Interviewer: Which surface does this minibinder cover on SirA, the sporulation inhibitor of replication protein from Bacillaceae?

The target is: MRNYDIYLIEKEVAFHYFGREQVLYHFFVEASRPVPSLVEIIDRQYKYITRTIPFHVFDYHMNKIDSKQKGFKMKKEKQQLTIYSTGSRAVVTNKGRRLSLISTGSFEAEILVFEHLRKIESSFLAVDLEGNSIGWLSPIKQAHYI

The starting binder is: QEEFTGKRYIVLFFKNGSELIYEIKKDGKIDPDKPSSEVDYDSLDDEDKEIYDKLMEYIKEVKK

The two are predicted to dock like this:
Amino acid sequence: MRNYDIYLIEKEVAFHYFGREQVLYHFFVEASRPVPSLVEIIDRQYKYITRTIPFHVFDYHMNKIDSKQKGFKMKKEKQQLTIYSTGSRAVVTNKGRRLSLISTGSFEAEILVFEHLRKIESSFLAVDLEGNSIGWLSPIKQAHYI
Amino acid sequence: QEEFTGKRYIVLFFKNGSELIYEIKKDGKIDPDKPSSEVDYDSLDDEDKEIYDKLMEYIKEVKK
Repeated sequence: MRNYDIYLIEKEVAFHYFGREQVLYHFFVEASRPVPSLVEIIDRQYKYITRTIPFHVFDYHMNKIDSKQKGFKMKKEKQQLTIYSTGSRAVVTNKGRRLSLISTGSFEAEILVFEHLRKIESSFLAVDLEGNSIGWLSPIKQAHYI
Repeated sequence: QEEFTGKRYIVLFFKNGSELIYEIKKDGKIDPDKPSSEVDYDSLDDEDKEIYDKLMEYIKEVKK
């Protein structure tokens, strides 16, 4: 079982922190269980670096897939989408500024989710708090001086 | 495990592109002696100055 927290990062923040994802990782670790006396500061910072995820646009893109032809089934609820294949399951829950993705089995269902998220915006960031890893769902544009 | 595992940090991002990072000790309090960078306070906008001031107030209380 794999658990991802997916954030939509402000484009200028994503550009600035490309290659320094460990900074963003530590921020989101603390934001998930903040030091009580710093909750206000962390919340203001969280709202500064993230954007509300357009879950309705994601849902629209997922509904355009011919899922029966590709071997996927989908169960849709107001704030949750479940994707099934023969050997995979992905549950995406909308939390507003964060998507919770719970993925079980093989990788087909979660890959489908990632593919369709990156069609919407380029600065989605997936955080695996249990596996201590972080990654962008699509390439971040780099300054050409490197 | 790598540099991510087991350590906690408070990270502040400022609109001028600077950041301030403090390690959080095992007791759950900021380590006041280990900032990762310096911030030019006078270059911060009023909102970021307020956030900076609140963090410094907390650090001052931790040092007591």

Designer: A mostly helical patch, where SirA's Y17, V23, L24, F27, Y48 and I49 surround binder F13. Nearby, target R20, E30, E40 and R44 form salt bridges with the binder. All structures and effects here are computed, not measured.

Interviewer: Each variant mutates the parent, the best binder so far. What does E3Y+F4Y do?

Designer: In the binder's opening loop, E3 grazes target Q22 and H26, while F4 rests against Q22, Y25, H26 and N132. The pair is predicted to be neutral, so the parent stays. Y3 meets Q22 and makes a backbone hydrogen bond with N132, perhaps offsetting Y4's looser contact.

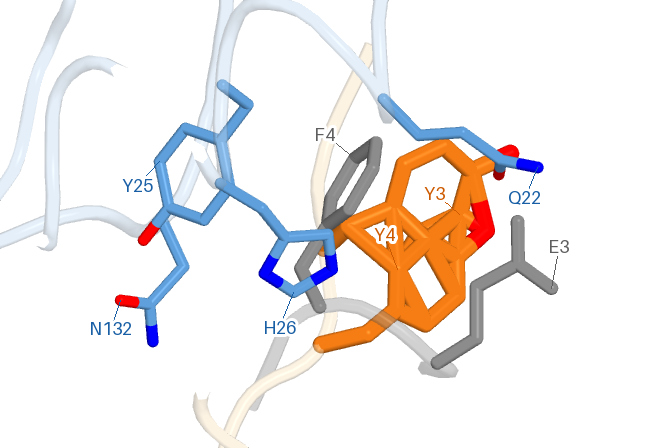
E3Y+F4Y, with old side chains gray, new ones orange, and target Q22, Y25, H26 and N132 blue. The close-ups each come from a single predicted structure, whose polar contacts are dashed; the text counts only contacts that most of the models share.

Interviewer: And E19Q+I51T?

Designer: E19, on the second strand, packs and hydrogen-bonds with target Y17 and pairs with R20; helical I51 leans on target R44. The variant ranks lower. Q19 hydrogen-bonds to Y17 and R20, and T51 to R44, probably poor substitutes for a salt bridge and nonpolar packing.

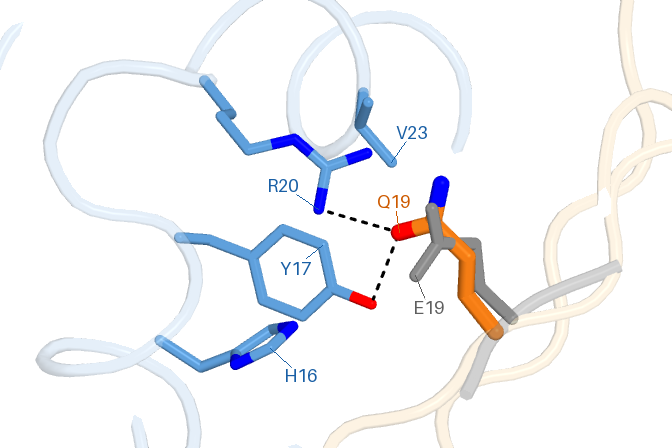
E19Q with target H16, Y17, R20 and V23.

Interviewer: What about F14S?

Designer: F14, on the first strand, only brushes target Y48. The predicted effect is negative. S14 gains a backbone hydrogen bond to Y48, so contacts don't explain this; the ring may support the binder's fold.

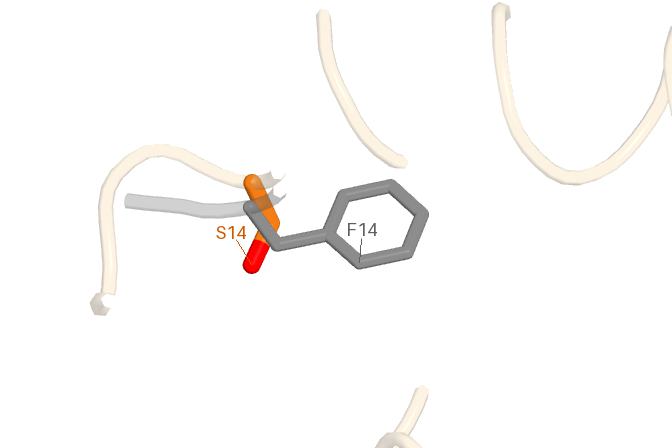
F14S on the binder.

Interviewer: How does Q1Y+K15W fare?

Designer: Both sit in loops, Q1 without a lasting partner and K15 against target Y48. The pair is predicted to be strongly deleterious. No reliable binding arrangement emerges, leaving the cause open.

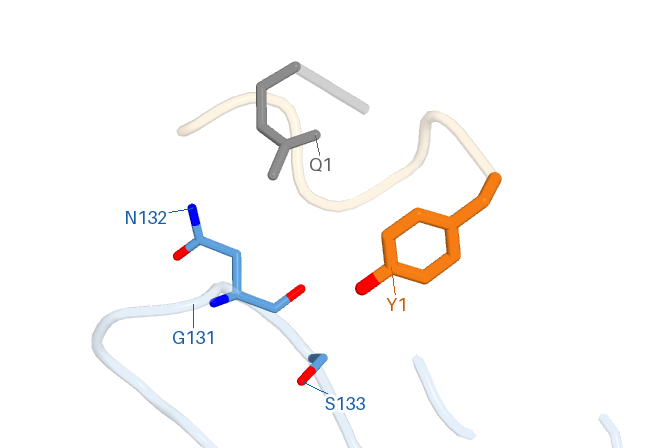
Q1Y overlaid on the parent's pose, with target G131, N132 and S133.

Interviewer: And Q1Y+I51Y?

Designer: Q1 is essentially free, and I51 contacts target R44. This variant underperforms in silico. Y1 reaches target H26, while Y51 hydrogen-bonds to Q45 and touches Y48. The binder shifts and F4 loses much of its packing, possibly the cost of fitting larger rings.

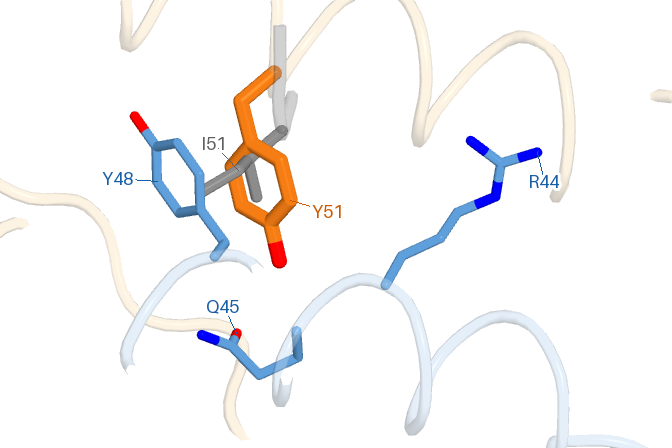
I51Y with target R44, Q45 and Y48, the parent overlaid on the new pose.

Interviewer: What happens with G17N?

Designer: G17, on the second strand, makes a backbone hydrogen bond to target H16. The mutation is expected to enhance affinity, and this becomes the parent. N17 keeps that bond and also lies against H16, a contact glycine cannot supply and the likely source of the gain.

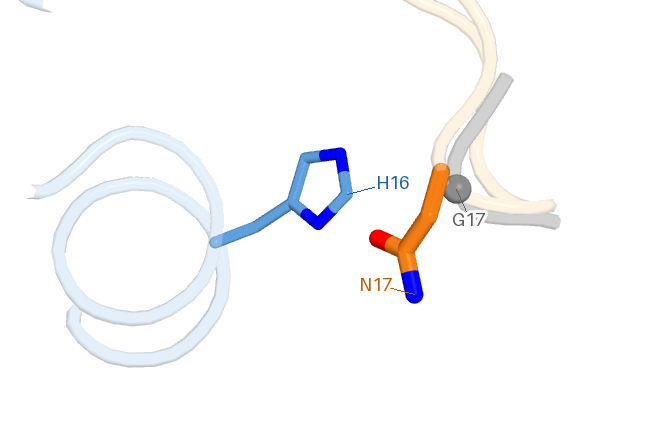
G17N beside target H16.

Interviewer: What about Q1N+N17G?

Designer: Q1 now skims target I134, and N17 holds H16. The variant ranks lower. N1 has no persistent contact, and G17 retains only the backbone bond, which again suggests that packing against H16 matters.

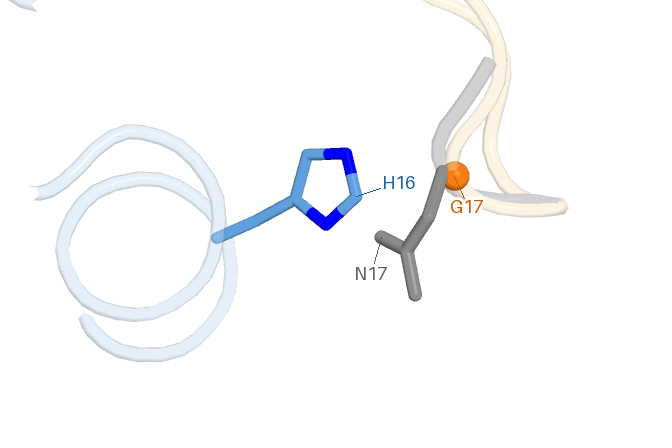
N17G beside target H16.

Interviewer: And F4L+V11I?

Designer: F4 touches target Q22, Y25 and H26; first-strand V11 covers target V23 and F27. The ranking hardly moves, and neither mutation is kept. L4 meets V23 and forms a backbone hydrogen bond to H26, and I11 adds H26. Binder L12 loses target I41, so gains and losses may cancel.

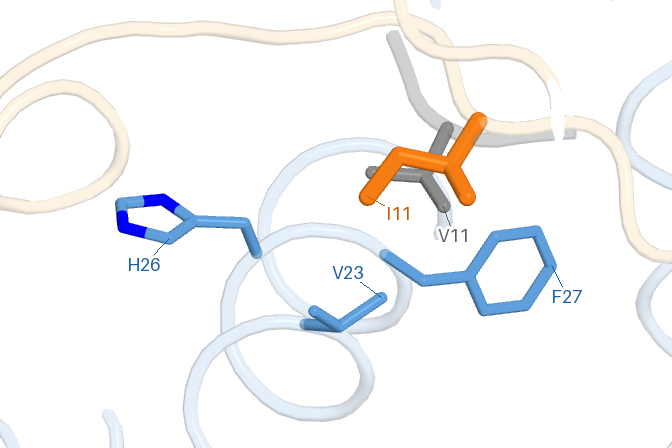
V11I with target V23, H26 and F27.

Interviewer: What does I10N do?

Designer: I10, on the first strand, sits against target E30 and L38. The predicted effect is neutral, so I10 stays. N10 contacts F27 and E30, suggesting that this position need not be hydrophobic in this parent.

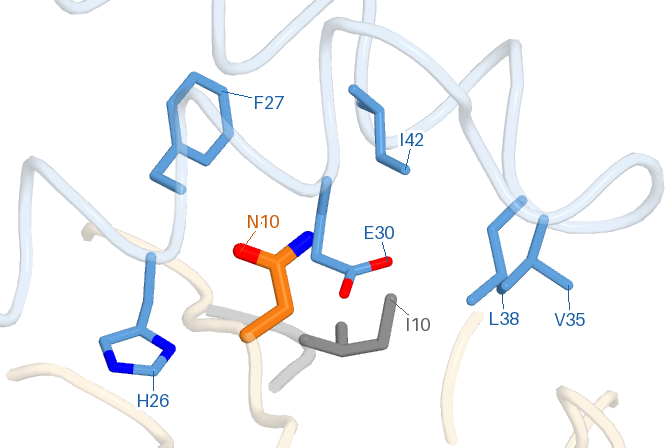
I10N with target H26, F27, E30, V35, L38 and I42.

Interviewer: How about V11P+S36L?

Designer: V11 lies on target V23 and F27, while loop residue S36 has no regular target contact. The pair outperforms the parent in silico and replaces it. P11 adds H26, and L36 stays off the interface. Proline often disrupts strands, but here its ring may suit the aromatic surface and restrain the backbone. Neither mutation can be credited alone.

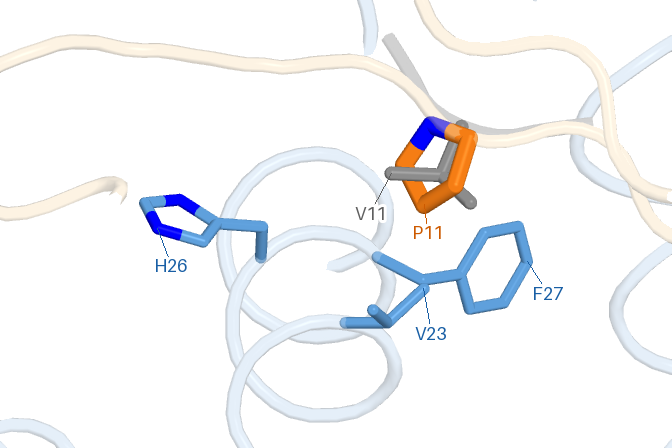
V11P with target V23, H26 and F27.

Interviewer: And K7D+K63N?

Designer: Loop residue K7 grazes target H26, and helical K63 has no stable partner on SirA. The pair is predicted to be beneficial, and both carry forward. Neither site gains contacts, but binder E2 forms a salt bridge with target R20. A less positive binder may approach that arginine more easily.

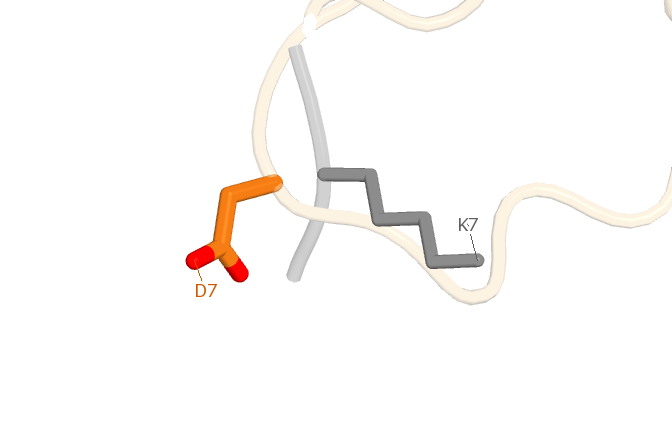
K7D on the binder.

Interviewer: What about I10V+F14Y?

Designer: I10 now contacts target E30 and I42, and F14 brushes Y48. The variant ranks far lower. It has no dependable modelled placement, so contacts cannot explain why such small chemical changes cost so much.

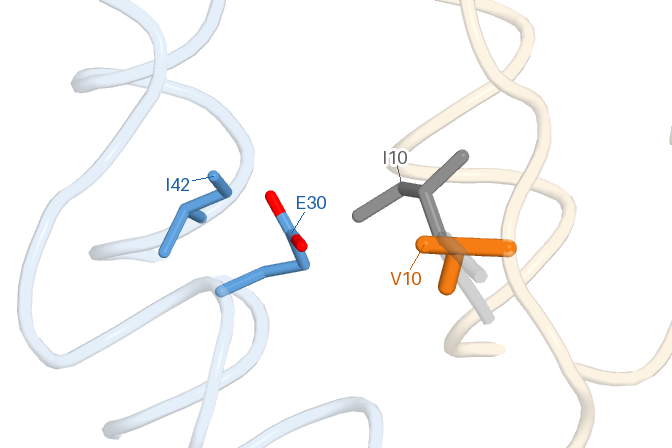
I10V overlaid on the parent's pose, with target E30 and I42.

Interviewer: And I10S+E47D?

Designer: I10 has those same partners, and helical E47 forms a salt bridge with target R44. The predicted effect is strongly negative, with the binding geometry unresolved. Shorter side chains might fail to reach their partners.

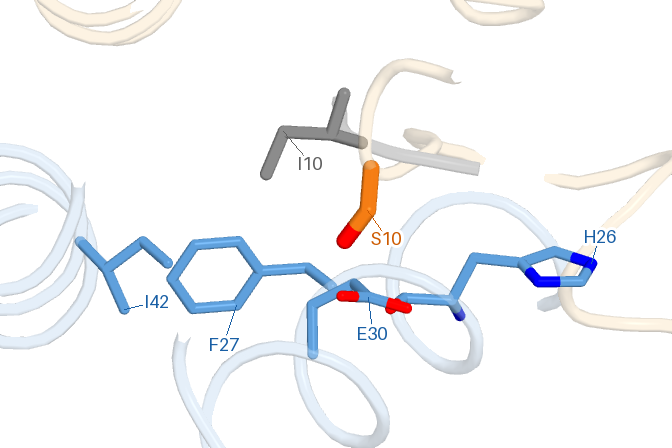
I10S overlaid on the parent's pose, with target H26, F27, E30 and I42.

Interviewer: How does I10R+K54N compare?

Designer: Besides I10 on target E30 and I42, this changes helical K54, which pairs with target E40 and touches I41, close to the like-charged R44. It is expected to reduce affinity sharply, and no trustworthy complex emerges. Arginine's bulk or the lost salt bridge could contribute. Since I10N is tolerated in an earlier parent, position 10 cannot simply take the blame.

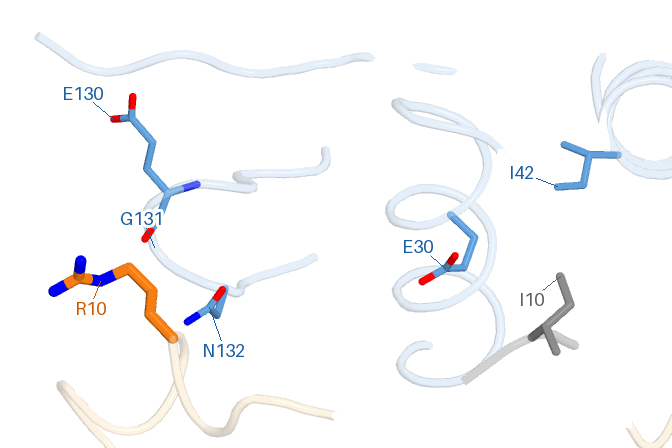
I10R overlaid on the parent's pose, with target E30, I42, E130, G131 and N132.

Interviewer: What about F13D+I21W?

Designer: First-strand F13 nestles among target Y17, V23, L24, F27, Q45, Y48 and I49, with a backbone hydrogen bond to Q45. Second-strand I21 touches V23. The variant underperforms badly in silico, and its placement is uncertain. Burying a charge in that largely nonpolar pocket is probably costly, though tryptophan may also crowd the interface.

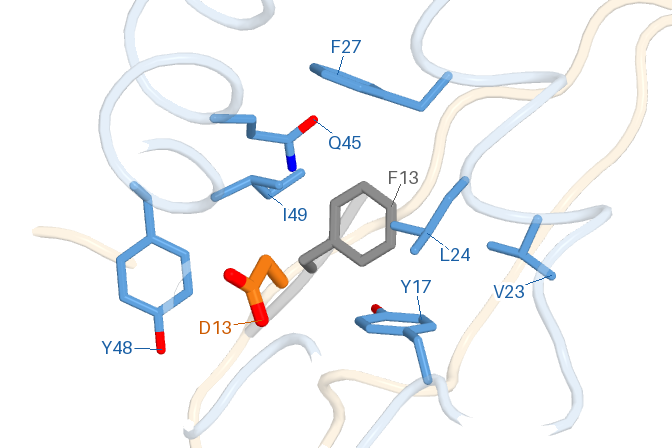
F13D with target Y17, V23, L24, F27, Q45, Y48 and I49.

Interviewer: And F4L+I51L?

Designer: F4 rests on target Q22, V23 and H26, and I51 on I41 and R44. The pair is predicted to be neutral, leaving the parent unchanged. Both leucines keep those partners and seem adequate replacements, although binder I10 and P11 lose some packing.

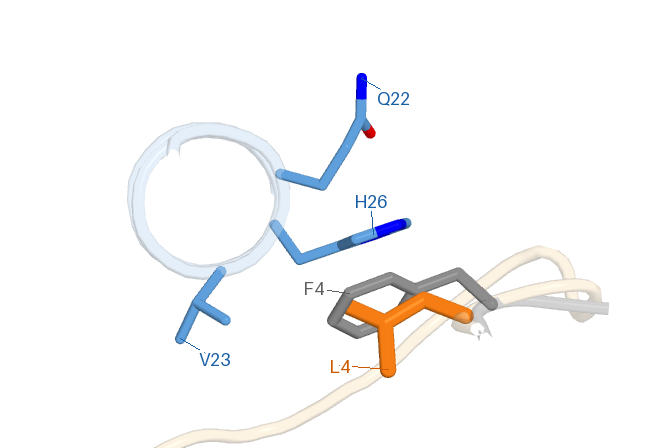
F4L with target Q22, V23 and H26.

Interviewer: Which design ranks highest overall?

Designer: The one carrying K7D+V11P+G17N+S36L+K63N, which ranks far higher than the start and has a confidently predicted interface.

Its sequence is: QEEFTGDRYIPLFFKNNSELIYEIKKDGKIDPDKPLSEVDYDSLDDEDKEIYDKLMEYIKEVNK

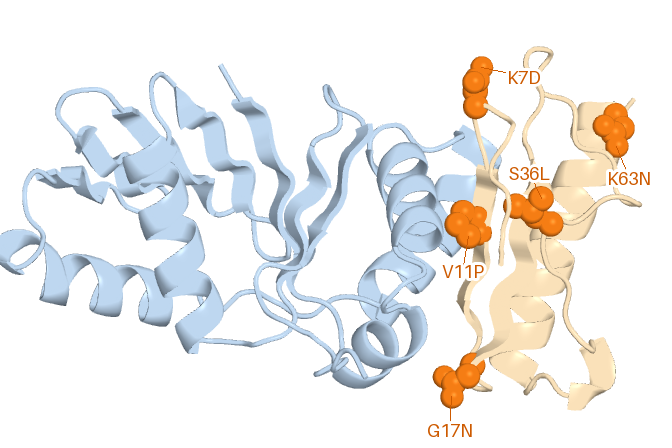
The final complex, with SirA pale blue, the binder pale orange and side chains that differ from the start as orange spheres.

Interviewer: So what does SirA want from a binder?

Designer: The predictions favor a hydrophobic center, with binder F13 in the pocket, P11 against target V23, H26 and F27, and I21 on V23. Binder position 4 accepts phenylalanine or leucine, and 51 isoleucine or leucine. At the edge, they favor asparagine over glycine at 17, against target H16.

They also favor complementary charges around that center: binder E2 and E19 facing target R20, E47 and E50 facing R44, R8 facing E30, and K54 facing E40. D7, L36 and N63 belong to favorable pairs but have little or no direct contact.

They argue against serine in place of binder F14. Less certainly, because the mutations come in pairs, they disfavor a charge at 13, tryptophan at 15 or 21, threonine or tyrosine at 51, valine, serine or arginine at 10, and disturbing the salt bridges at 19, 47 and 54.